# Antibody contacts on a DUF559 domain

The site on this DUF559 domain-containing protein from Alphaproteobacteria posed a mixed chemical problem. An antibody Fv had to cover hydrophobic side chains on strands and helices while accommodating the arginines, acidic residues and polar backbone among them.

Target sequence: MYPVRRQISPHAARLRRDMTDVERKLWLAVRNRRLNGFKFRRQATVGPFIVDFLCIEARLIVELDGGQHGETADAPRTAYLEARGFRVLRFWNNDVIESFDGVLECIGRALASR

Starting Fv: VH: QVQLQESGPGLVKPSETLSLTCTVSGFSVGDHNWHWVRQAPGKGLEWLGVILVSGSTEYNTPFTSRLTISVDTSKNQFSLKLSSVTAADTAVYYCAREYLLYLDHWGQGTLVTVSS VL: EIVLTQSPDFQSVTPKEKVTITCRASQSVVFMLHWYQQKPDQSPKLLIKHASQLVSGIPSRFSGSGSGTDFTLTINSLEAEDAATYYCQQSFKPPYTFGQGTKLEIK

Folding the sequences together gives this model.
Amino acid sequence: MYPVRRQISPHAARLRRDMTDVERKLWLAVRNRRLNGFKFRRQATVGPFIVDFLCIEARLIVELDGGQHGETADAPRTAYLEARGFRVLRFWNNDVIESFDGVLECIGRALASR
Amino acid sequence: QVQLQESGPGLVKPSETLSLTCTVSGFSVGDHNWHWVRQAPGKGLEWLGVILVSGSTEYNTPFTSRLTISVDTSKNQFSLKLSSVTAADTAVYYCAREYLLYLDHWGQGTLVTVSS
Amino acid sequence: EIVLTQSPDFQSVTPKEKVTITCRASQSVVFMLHWYQQKPDQSPKLLIKHASQLVSGIPSRFSGSGSGTDFTLTINSLEAEDAATYYCQQSFKPPYTFGQGTKLEIK
Repeated sequence: MYPVRRQISPHAARLRRDMTDVERKLWLAVRNRRLNGFKFRRQATVGPFIVDFLCIEARLIVELDGGQHGETADAPRTAYLEARGFRVLRFWNNDVIESFDGVLECIGRALASR
Repeated sequence: QVQLQESGPGLVKPSETLSLTCTVSGFSVGDHNWHWVRQAPGKGLEWLGVILVSGSTEYNTPFTSRLTISVDTSKNQFSLKLSSVTAADTAVYYCAREYLLYLDHWGQGTLVTVSS
Repeated sequence: EIVLTQSPDFQSVTPKEKVTITCRASQSVVFMLHWYQQKPDQSPKLLIKHASQLVSGIPSRFSGSGSGTDFTLTINSLEAEDAATYYCQQSFKPPYTFGQGTKLEIK
């Protein structure tokens, strides 16, 4: 008997859950000016793109990546955002899961350097 | 286009102060963090220090008593002074721009020789 | 102070072969580890930022991997122009130290 069309793989469900939890985990740490007093917006629009996290004050964009795209695939998006004066800081989802304090430290230092 | 150019005397006598300037074009020196890095002949890269947008500085431990990094926004320059030099301070000196915690632009480097 | 130890110090390699250079940190730098290429009589040039992010304009034969304490720079089909000295650098905690360097020569 062939499995039903909407078969749910435990691996796929875990990966989707991890990505959702990862975005939420970072948001809870930066929302409400919790990270060094800077205001972050989630899912913010910059030109034709929607970015994961945006701090207008520091012109800093933070992006979470599941690891399926290389720097080359993201290069046009990054170039567009950088041409408009934004800095684009990327983290792998595993970085946020496994090294969260380091991720926050990196963001905090990027905020301080403008 | 960001361009960085080191300038200063190529020869400094022992016990005197080594003074270098990095001239920045393409961006405002007041908007970024700026590093000095050196390389003794035949040796590796040695991080010296950084000046932040805030004006705060961080120096590598051996240099904390001898090193001063400063910014001159009117000339769009930042500078390095290293006092009480010895032959061990002979090196190529590089200035560099920090972007998101990495050094994305480097000057061409200038050799400074400490000799009598 | 965080010490970065590269391996090997020197490697003579044949064109088109795969080259692997390692960098080990004395304590975790998470992913704040960057790779630079320096050709003779030239300034260092950034290749890889934040452990694994290839810089725009750098050939795709270069790649980086690792996190925490163990990092790798890979050149997947060495070209003659890749003969250079390679340095890792951490930016997690001052002083922002460099590795001692790895010199690659052709042949």

All structures and outcomes here were predicted by computation, and none was tested experimentally. Binder residues are labelled heavy or light, and unlabelled residues belong to the target. Numbering is sequential along each chain and follows no antibody scheme.

## The central loops and the light-chain rim

The first mutant combined L to N at heavy position 100 with S to T at light position 52, and was predicted to bind far more strongly than the start. Heavy L100 had rested against R87. The asparagine kept that contact, reached L89 and hydrogen-bonded to the V88 backbone, while light 52 traded a hydrogen bond to W92 for contact with E71. An amide pairing with a strand's backbone plausibly explained the gain, though neither swap was tested alone. Both were carried forward.

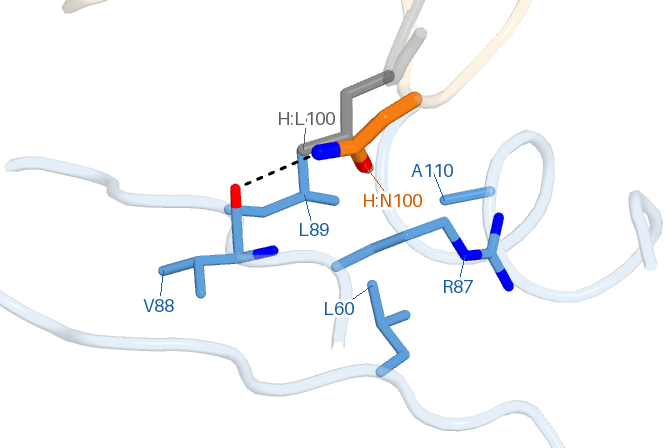
L to N at heavy position 100 near R87, V88 and L89, with the old side chain gray, the new one orange and target residues blue. Only one of the repeated predictions is pictured each time, with dashes for its possible hydrogen bonds; some don't hold up in repeat predictions, and the text doesn't count them.

With L to M at heavy position 101 and F to L at light position 92, predicted affinity fell sharply below that of the best design so far. The methionine reached A110 but lost L89, and the smaller light-chain residue kept G102 and C106 but lost S99. Either swap could have loosened the fit around C106, and neither was kept.

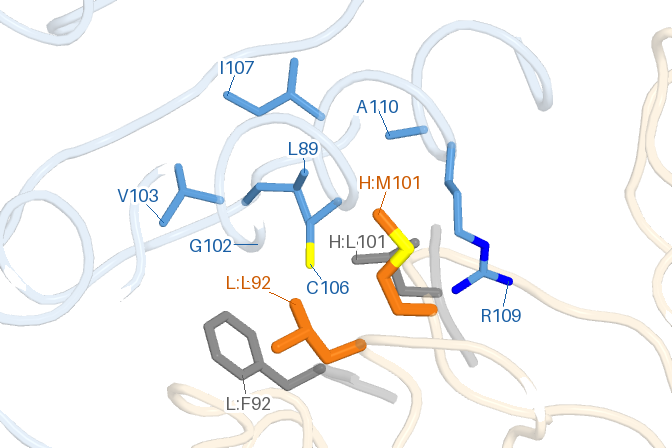
L to M at heavy position 101 and F to L at light position 92, near L89, G102 and C106.

A mutant with N to Q at heavy position 100 and K to N at light position 93 greatly underperformed the best design so far in the predictions. It could not be placed reliably, so its contacts were unknown. Light K93 had made no lasting contact, which cast suspicion on the glutamine: an extra methylene may have displaced the amide from V88.

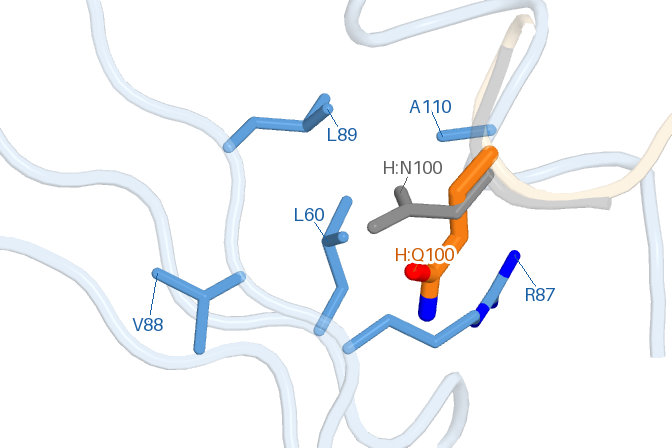
N to Q at heavy position 100, overlaid on the earlier pose near R87, V88 and L89.

Swapping T to S at light position 52 and Q to E at light position 53 left computed affinity about level with the best design so far. Serine only grazed E71 and T72. Glutamate, replacing a loosely engaged glutamine, formed a salt bridge with R90 but sat near E82, so attraction and repulsion may have cancelled. Neither swap was kept, but the tolerance for serine suggested that heavy N100 had driven the first gain.

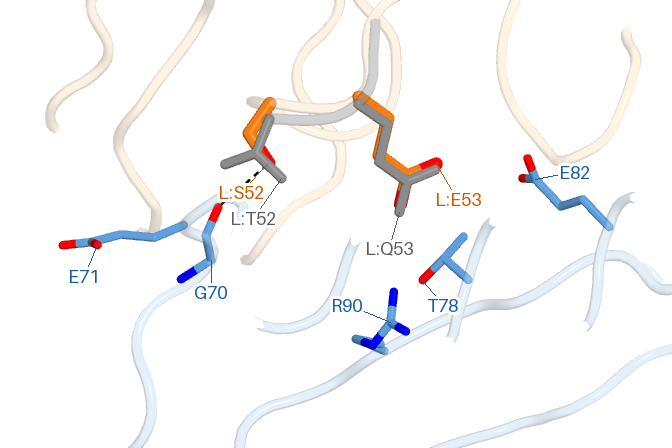
T to S at light position 52 and Q to E at light position 53, near E71, E82 and R90.

## The target's C-terminus and nearby arginines

Versus the best design so far, the mutant with H to Y at heavy position 32 and N to P at heavy position 33 was predicted to be the stronger binder. Tyrosine lay against R114, which histidine had only brushed. Proline gave up a hydrogen bond to the R109 backbone and lightly touched S113, where heavy V53 also gained contact. Better coverage of the C-terminus may have outweighed the lost bond. Both swaps were carried forward.

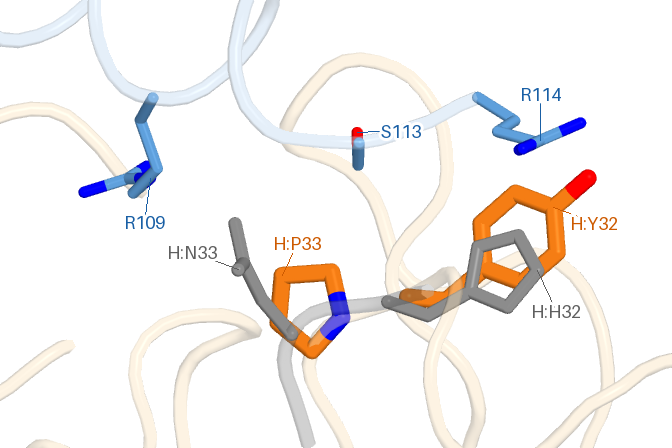
H to Y at heavy position 32 and N to P at heavy position 33, near R109, S113 and R114.

With Y to H at heavy position 99 and N to S at heavy position 100, modelled affinity dropped steeply. No dependable pose emerged. Both old residues had leaned on R87, and serine may have been too short to reproduce the asparagine's bond to V88. The pair was dropped.

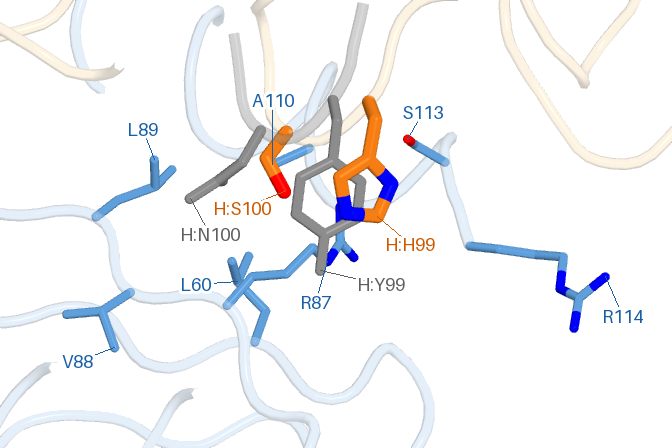
Y to H at heavy position 99 and N to S at heavy position 100, near R87 and V88.

The mutant carrying Y to L at heavy position 32 and Y to E at light position 96 was computed to trail the best design so far by a wide margin. Leucine lost R114 and scarcely reached R87, and light T52 left E71. Glutamate formed a salt bridge with R109, where tyrosine had supplied both packing and a hydrogen bond. The new charge pair apparently could not compensate for these losses.

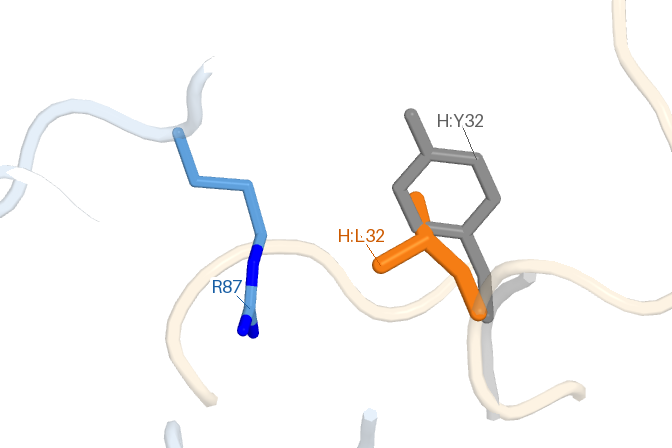
Y to L at heavy position 32 near R87, with the old binder overlaid on the new pose.

## The surface around F91 and C106

Swapping F to D at light position 31 and F to Y at light position 92 greatly decreased predicted affinity relative to the best design so far. Light F31 had covered R90, F91 and W92, and light F92 had covered S99, G102 and C106. The Fv now sat differently, with aspartate salt-bridged to K25 and tyrosine hydrogen-bonded to R24. The move suggested that the more polar pair suited the original site poorly.

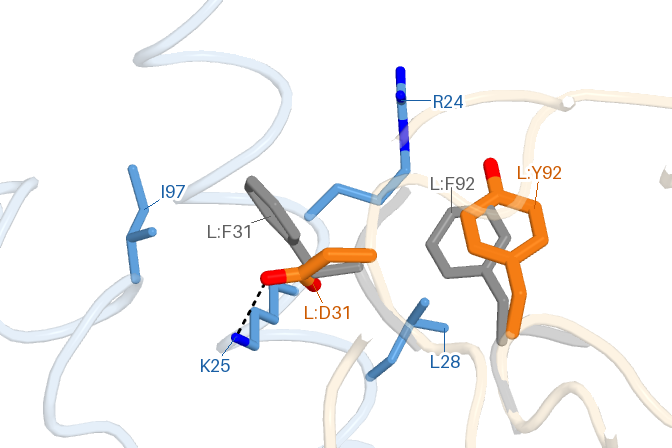
F to D at light position 31 and F to Y at light position 92 near R24 and K25, with the old binder overlaid on the new pose.

Against the best design so far, L to I at heavy position 101 with M to D at light position 32 gave a much weaker predicted binder. Its placement was uncertain. Leucine had fitted against L89, C106 and R109, and methionine against F91. Burying a charge beside that ring could have been costly, as could isoleucine's branching close to the backbone.

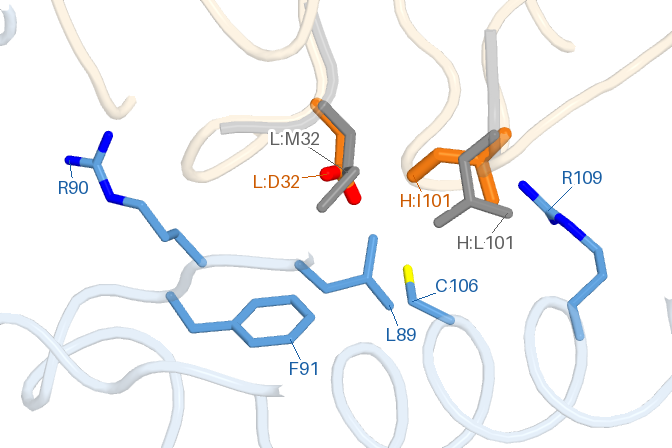
L to I at heavy position 101 and M to D at light position 32, overlaid on the earlier pose near L89, F91 and C106.

With F to N at light position 31 and P to Y at light position 94, expected affinity rose. Asparagine exchanged the ring's broad contact for a hydrogen bond to the R90 backbone. Tyrosine settled against R109, whereas proline had had no steady partner. R109 also gained a bond to the light F92 backbone, but lost its salt bridge with heavy E98 and its packing with light Y96, and light F92 left S99. Either the strand bond or the rearrangement around R109 could have helped, and both swaps were carried forward.

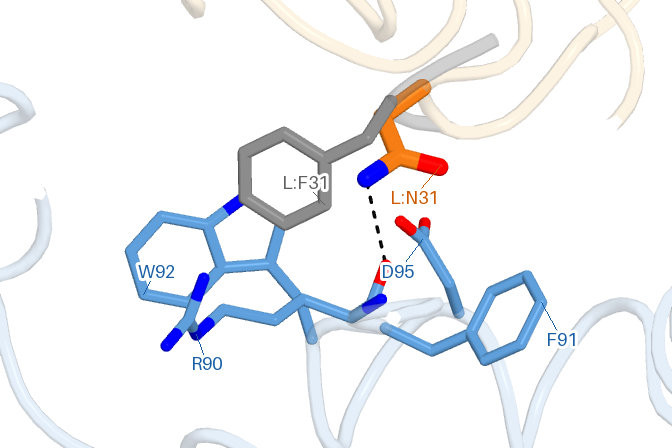
F to N at light position 31, near R90, F91 and W92.

## The flanks and the hydrophobic centre

A mutant with Y to R at heavy position 99 and T to N at light position 52 was predicted to perform like the best design so far. Arginine still lay along R87 despite their like charges, asparagine loosened the contact with E71, and heavy N100 picked up L89. Both positions seemed permissive, and neither swap was kept.

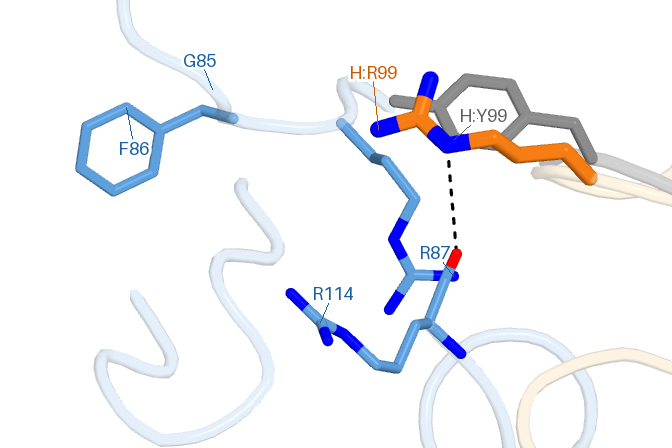
Y to R at heavy position 99, near F86 and R87.

Swapping F to K at light position 92 and K to E at light position 93 decreased computed affinity relative to the best design so far. The new lysine kept the backbone bond to R109 and formed a salt bridge with E105, but gave up G102 and C106. Light 93, previously just brushing R109, now put a negative charge near E105. Heavy D31 and heavy Y32 also lost R114, so lost packing and repulsion may both have contributed.

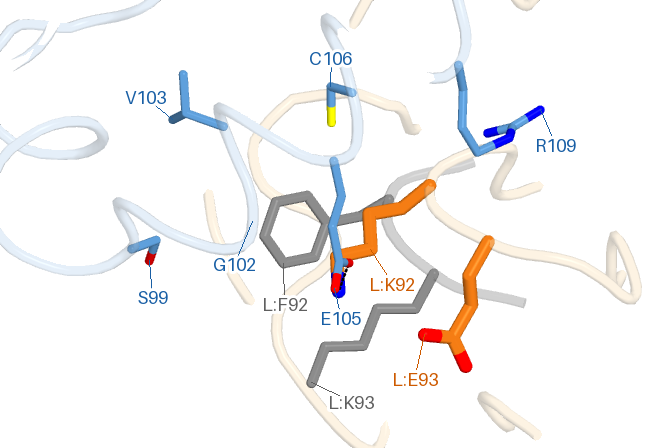
F to K at light position 92 and K to E at light position 93, near G102, E105 and C106.

Versus the best design so far, V to I at light position 30 with Q to E at light position 53 gave an about equally good binder in the predictions. Isoleucine covered F91 and D95 as valine had, apparently adding little. Glutamate again approached E82, this time without the R90 salt bridge, and the contacts did not clearly explain why this was tolerated. Neither swap was retained.

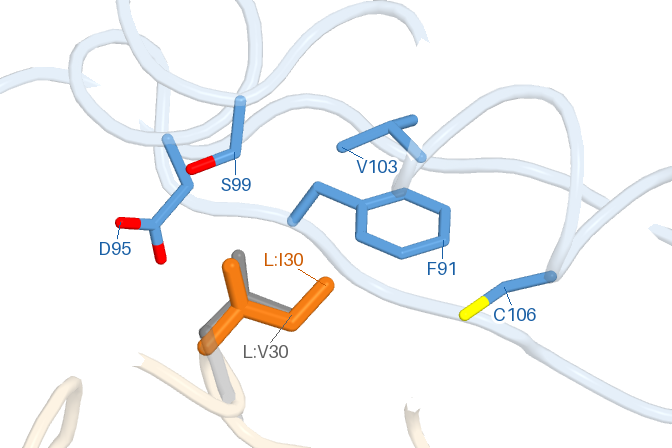
V to I at light position 30, near F91 and D95.

With Y to V at heavy position 32 and Y to H at heavy position 99, predicted affinity stayed roughly where it was. Histidine preserved the R87 contact, valine only skimmed the C-terminus, and heavy P33 and heavy V53 lost S113. The pair was not kept, but it suggested that the earlier large losses involving these tyrosines owed more to the accompanying swaps at heavy 100 and light 96.

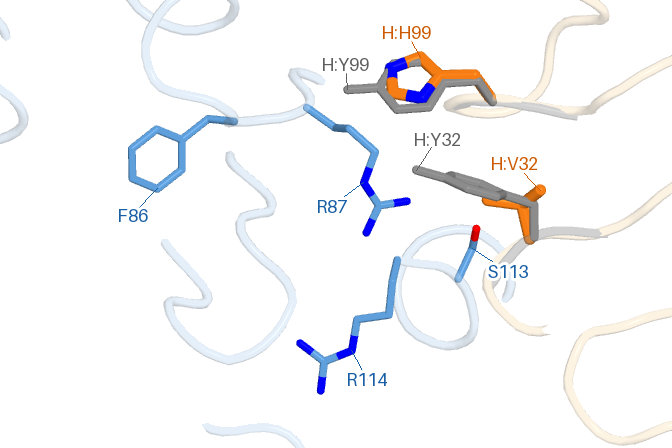
Y to V at heavy position 32 and Y to H at heavy position 99, near R87, S113 and R114.

The mutant with T to H at light position 52 and Q to N at light position 53 was modelled as comparable to the best design so far, which stayed in place. Histidine met E71 as threonine had, and the shorter amide kept a faint touch on T78 but none on R90. This rim again appeared undemanding.

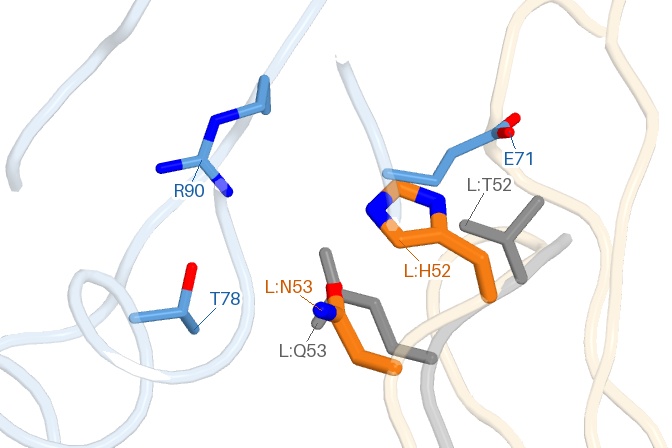
T to H at light position 52 and Q to N at light position 53, near E71, T78 and R90.

Swapping L to T at heavy position 101 and V to A at light position 30 lowered expected affinity relative to the best design so far. Threonine hardly reached L89 and C106 and lost R109, while alanine kept D95 but lost F91. New contacts from light S67 to W92 and heavy N100 to L89 apparently did not offset the thinner hydrophobic cover.

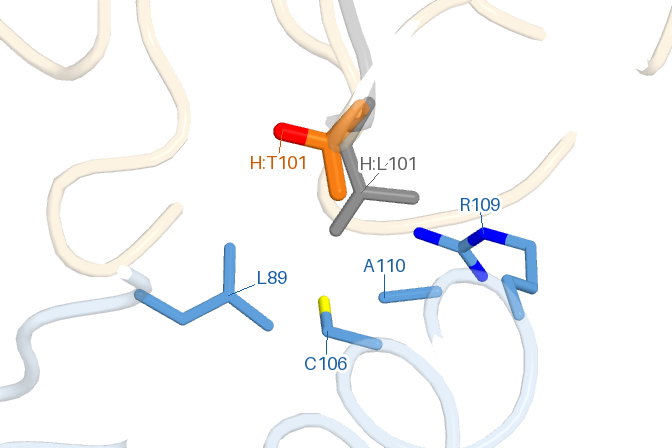
L to T at heavy position 101, near L89, C106 and R109.

## The whole interface

The best design overall, predicted to bind far more strongly than the start, had acquired heavy Y32, P33 and N100 and light N31, T52 and Y94.

Final Fv: VH: QVQLQESGPGLVKPSETLSLTCTVSGFSVGDYPWHWVRQAPGKGLEWLGVILVSGSTEYNTPFTSRLTISVDTSKNQFSLKLSSVTAADTAVYYCAREYNLYLDHWGQGTLVTVSS VL: EIVLTQSPDFQSVTPKEKVTITCRASQSVVNMLHWYQQKPDQSPKLLIKHATQLVSGIPSRFSGSGSGTDFTLTINSLEAEDAATYYCQQSFKYPYTFGQGTKLEIK

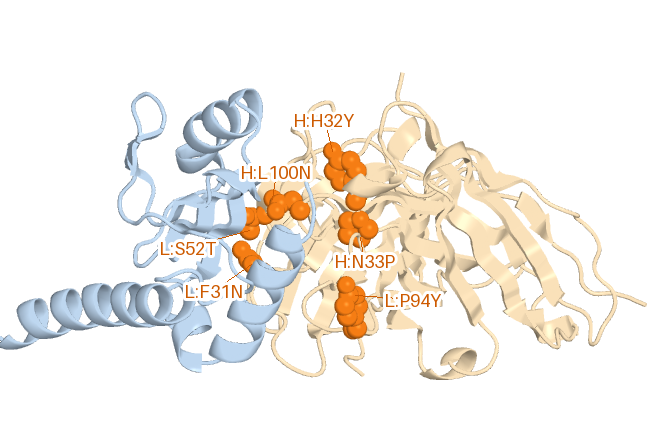
The final complex, with the target pale blue, the binder pale orange and side chains that differ from the start as orange spheres.

The predictions favored a binder that hydrogen-bonded to the target's strand backbone and covered the hydrophobic surface beside it. Asparagines at heavy 100 and light 31 supplied the bonds to V88 and R90. Leucine at heavy 101 and phenylalanine at light 92 enclosed C106, and nonpolar residues at light 30 and 32 covered F91. Tyrosines at light 94 and 96, together with the backbone of light 91 and 92, held R109.

Heavy 32 and 99 and light 52 and 53 allowed more variety. The changes to avoid, each seen only alongside another swap, were lengthening or shortening heavy N100, reshaping heavy L101, and placing charges at light 31, 32, 92 or 96, even where a salt bridge could form.